Client: The target is an HtaA domain-containing protein from Aurantimicrobium: MTGSPTLRWSIKESLLAYIEKIEDGQIDTTNGASFTDNTFEFVADETATQFDQETGEGIIQFRGSAILTGHWGAMRVEMHDPRITLAQGSGDLATRTNSVISAERFEPFATLTVISNAPDLRAHAALTAAGRMLLGQQYSVGQELSDVEVTWS

The starting minibinder is: MSILSYLRNVAFNGPPKTLEELLKVMREFKEESESGRISTPEEKREAIRLARRIIARYARSQQ

Here is the predicted structure of the unmutated complex.
Amino acid sequence: MTGSPTLRWSIKESLLAYIEKIEDGQIDTTNGASFTDNTFEFVADETATQFDQETGEGIIQFRGSAILTGHWGAMRVEMHDPRITLAQGSGDLATRTNSVISAERFEPFATLTVISNAPDLRAHAALTAAGRMLLGQQYSVGQELSDVEVTWS
Amino acid sequence: MSILSYLRNVAFNGPPKTLEELLKVMREFKEESESGRISTPEEKREAIRLARRIIARYARSQQ
Repeated sequence: MTGSPTLRWSIKESLLAYIEKIEDGQIDTTNGASFTDNTFEFVADETATQFDQETGEGIIQFRGSAILTGHWGAMRVEMHDPRITLAQGSGDLATRTNSVISAERFEPFATLTVISNAPDLRAHAALTAAGRMLLGQQYSVGQELSDVEVTWS
Repeated sequence: MSILSYLRNVAFNGPPKTLEELLKVMREFKEESESGRISTPEEKREAIRLARRIIARYARSQQ
């Protein structure tokens, strides 16, 4: 790996558009994540990343949080420290969650199907059962999400 | 009709079919959340739960 990876992901563009339309909608980022051009960016935690760019396999750990809120507290979507795990052209994107059982709990938010891994990693994303719960059950399991892009600089 | 009874009725019997209908329901939810007329933490949690259900049913109807 010649550079540090950056995750670029919108989660779901129509959800972002909805949040921006409603009166009290907010899109926030913390802990090093950013939001520009309708896209979240997360930087890598290189110490927790073990990924082979030639095979497109392994784990890419990111840092930072994206938080979408609206409807006076009834809508809240959180993405924390996303982790991508890939093998044989597929895998998942997971989010850190709070757990009274384990401080290092990750829940798969979306399944990933790799489109290409050179020069950058691109993948289709589809909502998992856990992701459906994290989104407030608004979408079905398998719902198409925004494509994931990981770039190395 | 109490806000909880109203929200239950919307959530289970007549979920909003348009954004305008959803926004009207969410304004009622906001007004009760801010008014102090919902007096207990348990009632507030139930109102939030119902509001989330209403949003989810609306979102699913738009797919």

Consultant: Every structure and change in binding discussed here is predicted by computation, not measured.

Client: The first mutant is p.Leu19Glu, in the binder's second helix, where leucine rests against target Tyr18 and Lys21. Is predicted binding stronger or weaker?

Consultant: Weaker. The mutant has no reliable binding position. Glutamate could pair with the lysine, but here that apparently fails to repay the loss of a hydrophobic contact. The starting design remains the parent.

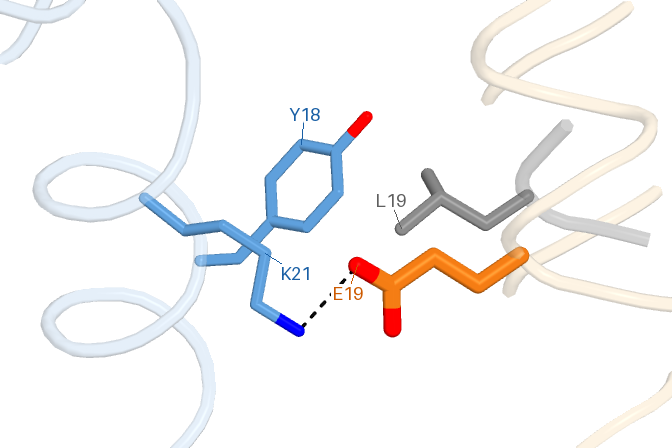
Binder edit p.Leu19Glu beside target Tyr18 and Lys21, with the old side chain gray, the new one orange and target residues blue. Only one of the repeated predictions is pictured each time, with dashes for its possible hydrogen bonds; the text counts only contacts that most of the models share.

Client: Now combine p.Leu19Glu with p.Ile48Leu, in the third helix, where isoleucine only grazes target Gly73. Does the pair leave predicted binding unchanged?

Consultant: No, it goes up, and this mutant becomes the parent. Leu48 lies against target Gly73 and Ala74, while Glu19 touches target Tyr18 and forms a salt bridge with Lys21. Binder Lys30 also gains a bridge to target Glu23, though some contacts with target Ala74 and Gln138 disappear. Since Glu19 alone hurts, the gain probably depends on leucine fitting that loop better.

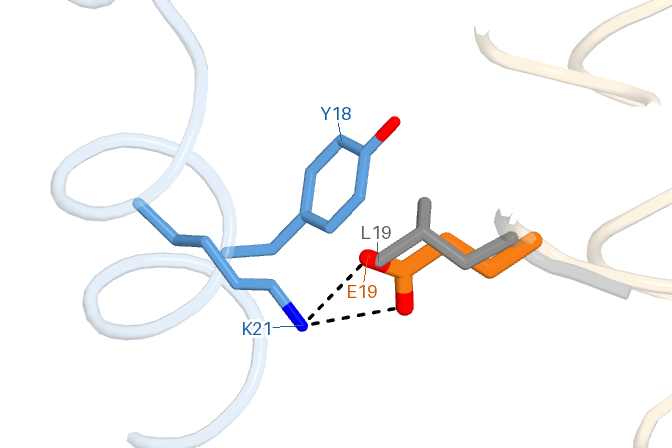
Binder edit p.Leu19Glu, in the double mutant, with target Tyr18 and Lys21.

Client: Binder Leu22 brushes target Tyr18, and Leu48 covers target Gly73 and Ala74. Is p.Leu22Asn with p.Leu48Ile likely to strengthen binding?

Consultant: No, it probably weakens it greatly, and no dependable complex emerges. Asparagine puts a polar group beside an aromatic ring, while isoleucine recreates the earlier unfavorable pairing with Glu19. Either could contribute, and the parent stays.

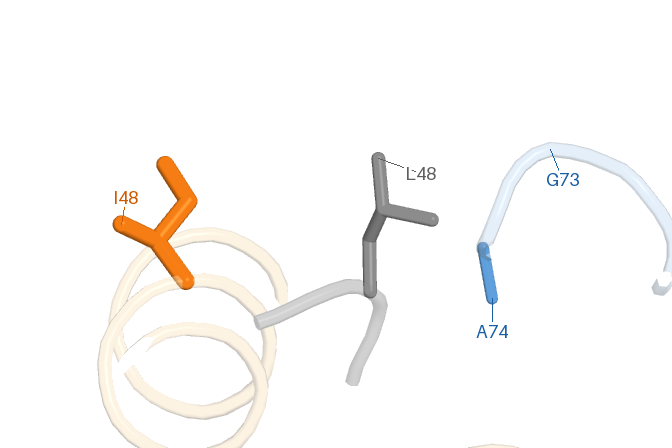
Binder edit p.Leu48Ile overlaid on the parent's pose, with target Gly73 and Ala74.

Client: Arg27, in the binder's second helix, makes a salt bridge with target Glu23. Is p.Arg27Val a predicted gain-of-affinity edit?

Consultant: No, it reduces predicted affinity, so it is dropped. Valine just skims target Trp72. Binder Ala56 regains target Gln138, but Leu48 loses target Gly73. The likeliest cost is the salt bridge, which a short, uncharged side chain cannot make.

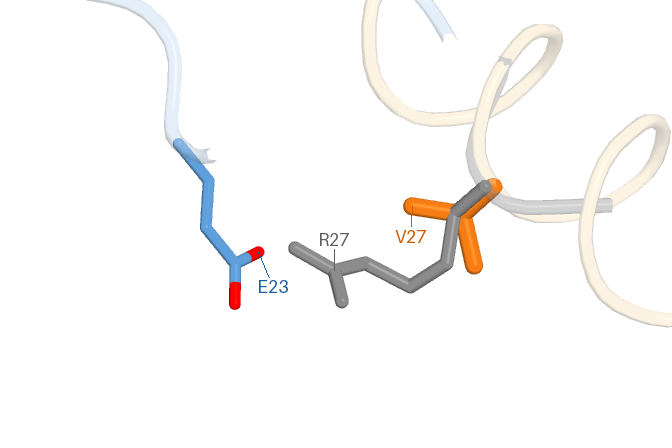
Binder edit p.Arg27Val with target Glu23.

Client: Binder Met26 leans on target His71, and Ala59, in the third helix, on target Gln138. Do p.Met26Pro and p.Ala59Arg make the modelled binder stick better?

Consultant: No, they make modelled binding far worse, with no trustworthy placement on the target. Proline lacks the backbone hydrogen a helix needs and may distort the second helix. Arginine adds bulk and charge, but its share cannot be separated. Neither is kept.

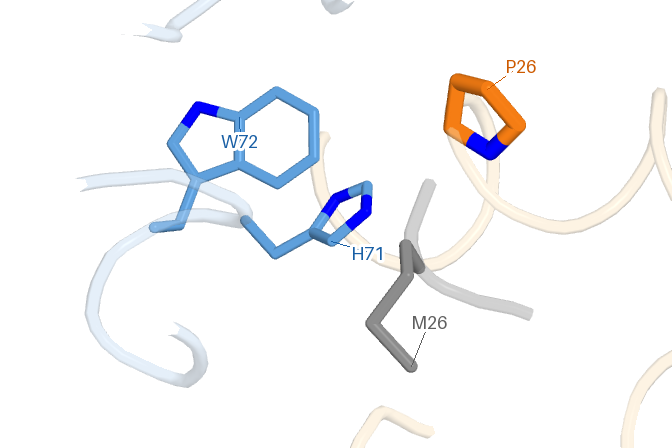
Binder edit p.Met26Pro superimposed on the parent's pose, with target His71 and Trp72.

Client: Ala51, in the binder's third helix, has only a faint contact with target Ala74. If I introduce p.Ala51Gln, does predicted binding go down?

Consultant: Yes, it drops sharply, and the binder's position becomes uncertain. A faint contact need not mean spare room: glutamine may crowd the target loop or the binder's own helices. Alanine stays.

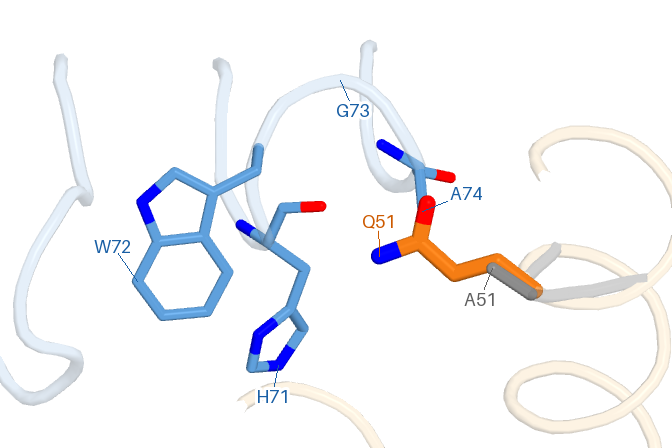
Binder edit p.Ala51Gln placed on the parent's pose, with target His71, Trp72, Gly73 and Ala74.

Client: The parent's Glu19 touches target Tyr18 and pairs with Lys21. With p.Glu19Leu, is computed binding stronger or weaker?

Consultant: Neither; about equal, so Glu19 stays. Leucine rests on the same target residues without the salt bridge. Elsewhere, contacts trade off: binder Arg52 recovers a hydrogen bond to the backbone of target Ala74, for instance, while Lys30 loses its bridge. This suggests that Leu48 accounts for the earlier gain and makes glutamate tolerable.

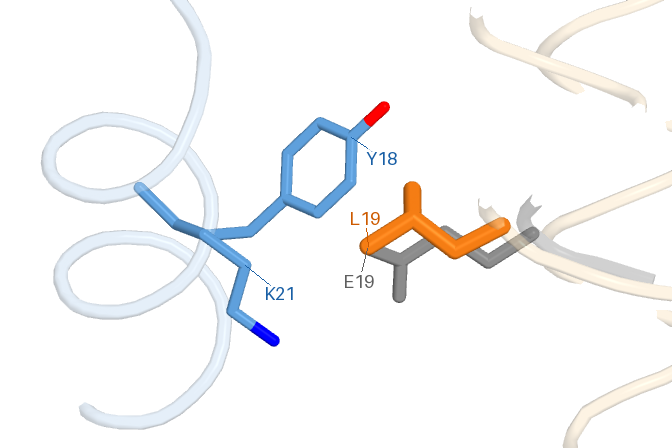
Binder edit p.Glu19Leu with target Tyr18 and Lys21.

Client: Lys30, in the binder's second helix, bridges to target Glu23 and lies along Trp72. Does p.Lys30Arg leave predicted binding unchanged?

Consultant: No, it falls steeply, so lysine is retained. No convincing bound arrangement remains, although the charge is the same. Arginine's broad, flat tip may fit poorly where lysine serves both target residues, but the contacts do not establish that.

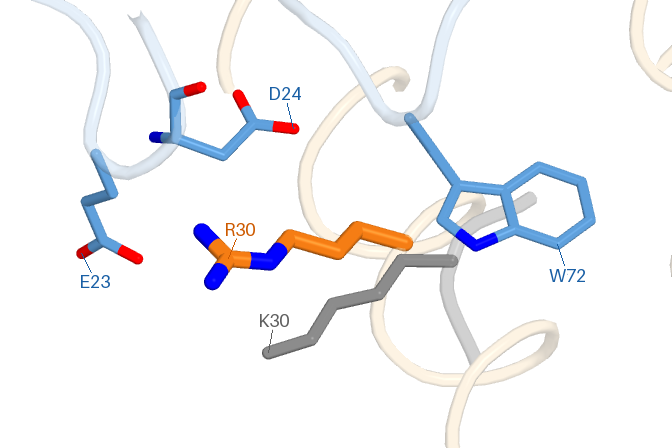
Binder edit p.Lys30Arg with target Glu23, Asp24 and Trp72.

Client: Further along that helix, binder Ser33 has no lasting contact with the target. Is p.Ser33Leu likely to strengthen binding?

Consultant: Yes, likely, and this mutant is the new parent. Leucine makes only glancing contact with target Trp72, which hardly explains the gain. It also favors helices more than serine does, so it may steady this part of the binder.

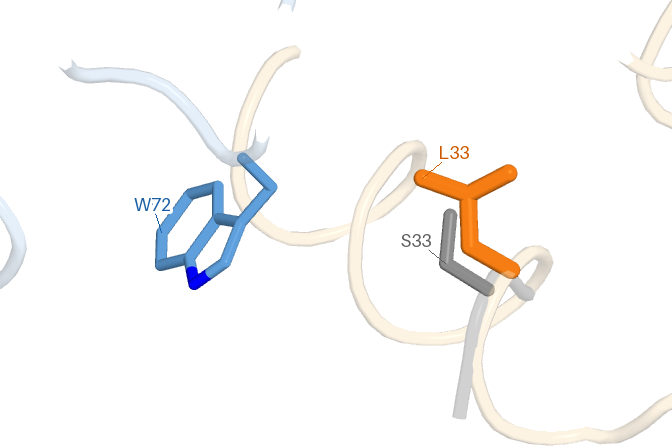
Binder edit p.Ser33Leu with target Trp72.

Client: In this parent, Glu19 still meets target Tyr18 and Lys21, while Arg27 only grazes target Trp72. Is p.Glu19Gln with p.Arg27Phe a predicted gain in affinity?

Consultant: No, predicted affinity is much lower, the complex is poorly defined, and both edits are dropped. Glutamine cannot form a salt bridge, though uncharged leucine is tolerated there. Phenylalanine removes a positive charge near target Glu23, as valine does. That makes position 27 a suspect, without isolating it.

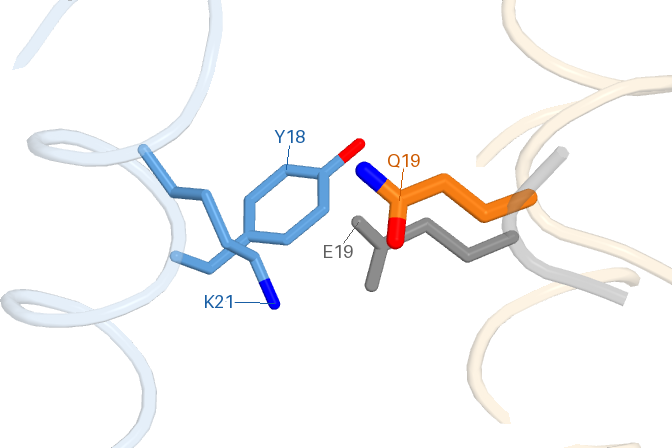
Binder edit p.Glu19Gln with target Tyr18 and Lys21.

Client: Binder Ala59 sits against target Gln138. Does p.Ala59Phe make the modelled binder stick better?

Consultant: Yes, it improves modelled binding greatly and joins the parent. The ring keeps Gln138 and reaches target Tyr18, Met75 and Tyr139, while binder Arg60 also settles against Gln138. Phenylalanine probably fills an aromatic, largely hydrophobic pocket that alanine leaves empty.

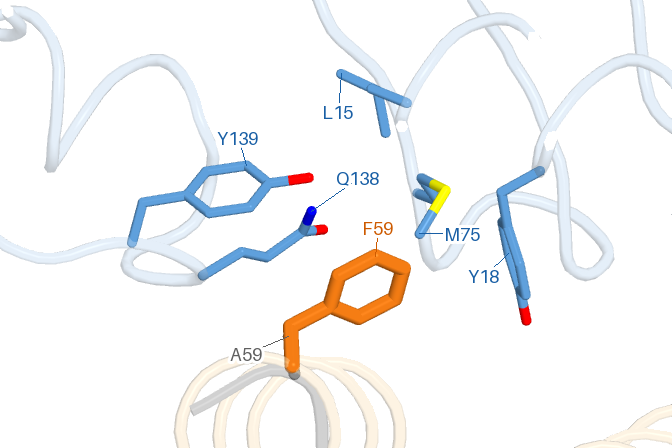
Binder edit p.Ala59Phe with target Leu15, Tyr18, Met75, Gln138 and Tyr139.

Client: Binder Leu22 now rests on target Tyr18, and Arg52, in the third helix, on target Ala74. If I introduce p.Leu22Tyr and p.Arg52Pro, does predicted binding go down?

Consultant: Yes, by a wide margin, with no credible docked structure. Proline may kink the helix that carries Leu48 and Phe59, and tyrosine may be too large for its spot. The blame cannot be divided, and the parent stands.

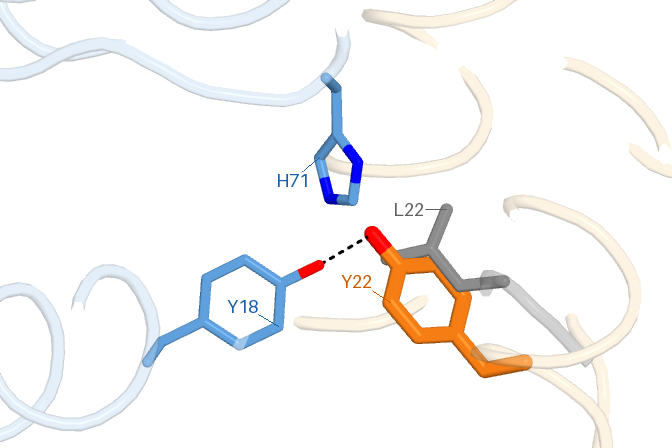
Binder edit p.Leu22Tyr with target Tyr18 and His71.

Client: Binder Arg60 touches target Gln138, hydrogen-bonds to the backbone of Gln137 and sits near the like-charged Arg132. With p.Arg60Lys, is predicted binding stronger or weaker?

Consultant: Neither; about equal, so Arg60 stays. Lysine loses the hydrogen bond but still touches target Gln138 and remains close to Arg132. That bond seems to matter little, and any charge repulsion presumably persists.

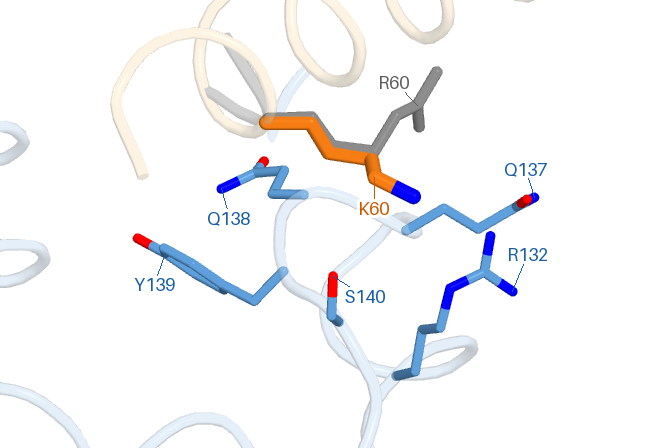
Binder edit p.Arg60Lys with target Arg132, Gln137, Gln138, Tyr139 and Ser140.

Client: Binder Met26 contacts target His71, and Lys30 contacts target Glu23 and Trp72. Do p.Met26Ser and p.Lys30Ser leave computed binding unchanged?

Consultant: No, it goes far down, and the binder has no well-supported position. Serines are probably too short to cover those rings, cannot make the salt bridge and may loosen the helix. Their separate effects are unknown, and neither is carried forward.

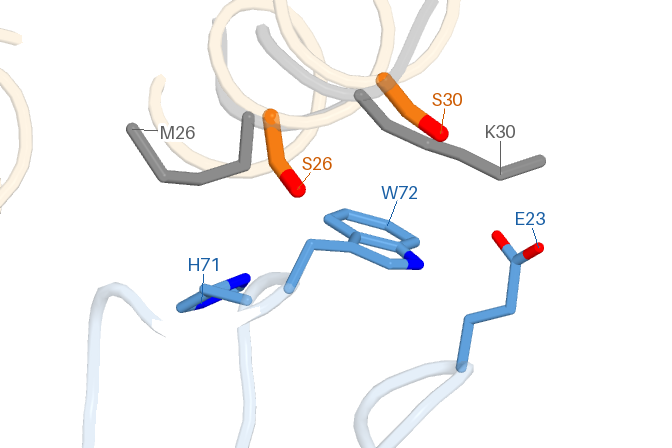
Binder edits p.Met26Ser and p.Lys30Ser overlaid on the parent's pose, with target Glu23, His71 and Trp72.

Client: In the third helix, binder Ile55 touches target His71, Ala74, Met75 and Gln138, while Phe59 sits among target Tyr18, Met75, Gln138 and Tyr139. Is p.Ile55Val with p.Phe59Leu likely to strengthen binding?

Consultant: No, it probably weakens it, so the parent is kept. Val55 no longer reaches target Ala74 or Gln138, and Leu59 loses target Tyr139. Binder Glu19 and Leu48 also shed contacts, though Met26 gains target Trp72. Both replacements are hydrophobic but smaller, so together they probably underfill the site.

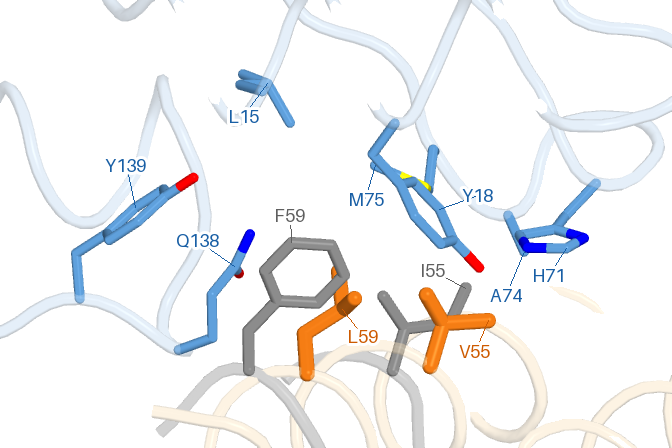
Binder edits p.Ile55Val and p.Phe59Leu with target Leu15, Tyr18, His71, Ala74, Met75, Gln138 and Tyr139.

Client: Binder Met26 lies against target His71, and Arg27 pairs with target Glu23 in this parent. Is p.Met26Glu with p.Arg27His a predicted gain in affinity?

Consultant: No, predicted affinity falls heavily, and the bound arrangement is unreliable. Glutamate replaces a hydrophobic contact with negative charge near an acidic target loop, and mostly neutral histidine is a poor partner for target Glu23. Either may be responsible, and both are dropped.

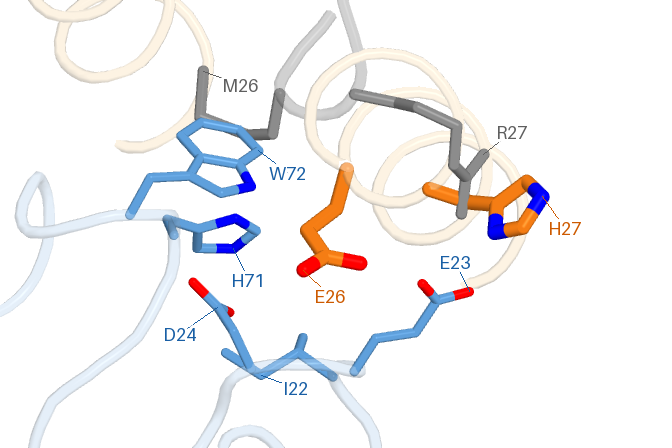
Binder edits p.Met26Glu and p.Arg27His with target Ile22, Glu23, Asp24, His71 and Trp72.

Client: Which design is best overall?

Consultant: The parent carrying p.Leu19Glu, p.Ser33Leu, p.Ile48Leu and p.Ala59Phe. Its interface is confidently modelled, and its predicted binding is far better than the starting design's. Its sequence is: MSILSYLRNVAFNGPPKTEEELLKVMREFKEELESGRISTPEEKREALRLARRIIARYFRSQQ

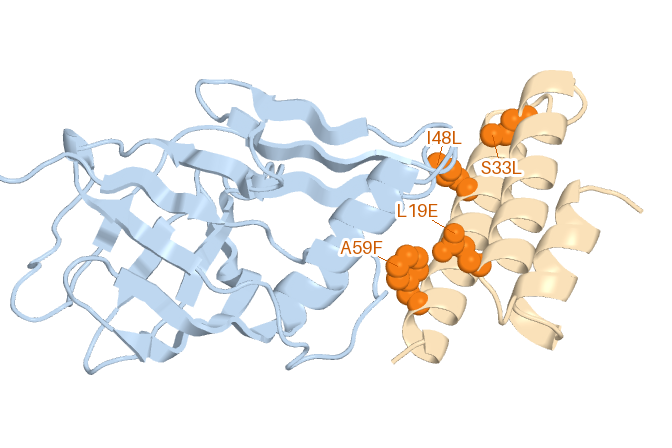
The final complex, with the target pale blue, the binder pale orange and side chains that differ from the start as orange spheres.

Client: What does this target want from a binder?

Consultant: The predictions favor close hydrophobic packing from the binder's third helix: an aromatic ring at 59 among target Tyr18, Met75, Gln138 and Tyr139, leucine at 48 against target Gly73 and Ala74, and a small residue at 51. On the second helix, they favor Arg27 and Lys30 facing target Glu23, with Lys30 also against Trp72, and leucine at 33. Binder Leu22 on target Tyr18, Met26 on target His71, and Ile55 beside target Met75 look worth keeping, though they change only in paired edits.

There is latitude at binder position 60, for arginine or lysine, and at 19, for leucine or glutamate once Leu48 is present. The predictions argue against prolines in these helices, shrinking the residues at 55 and 59 together, removing the positive charges near target Glu23, and assuming that arginine can replace lysine at 30.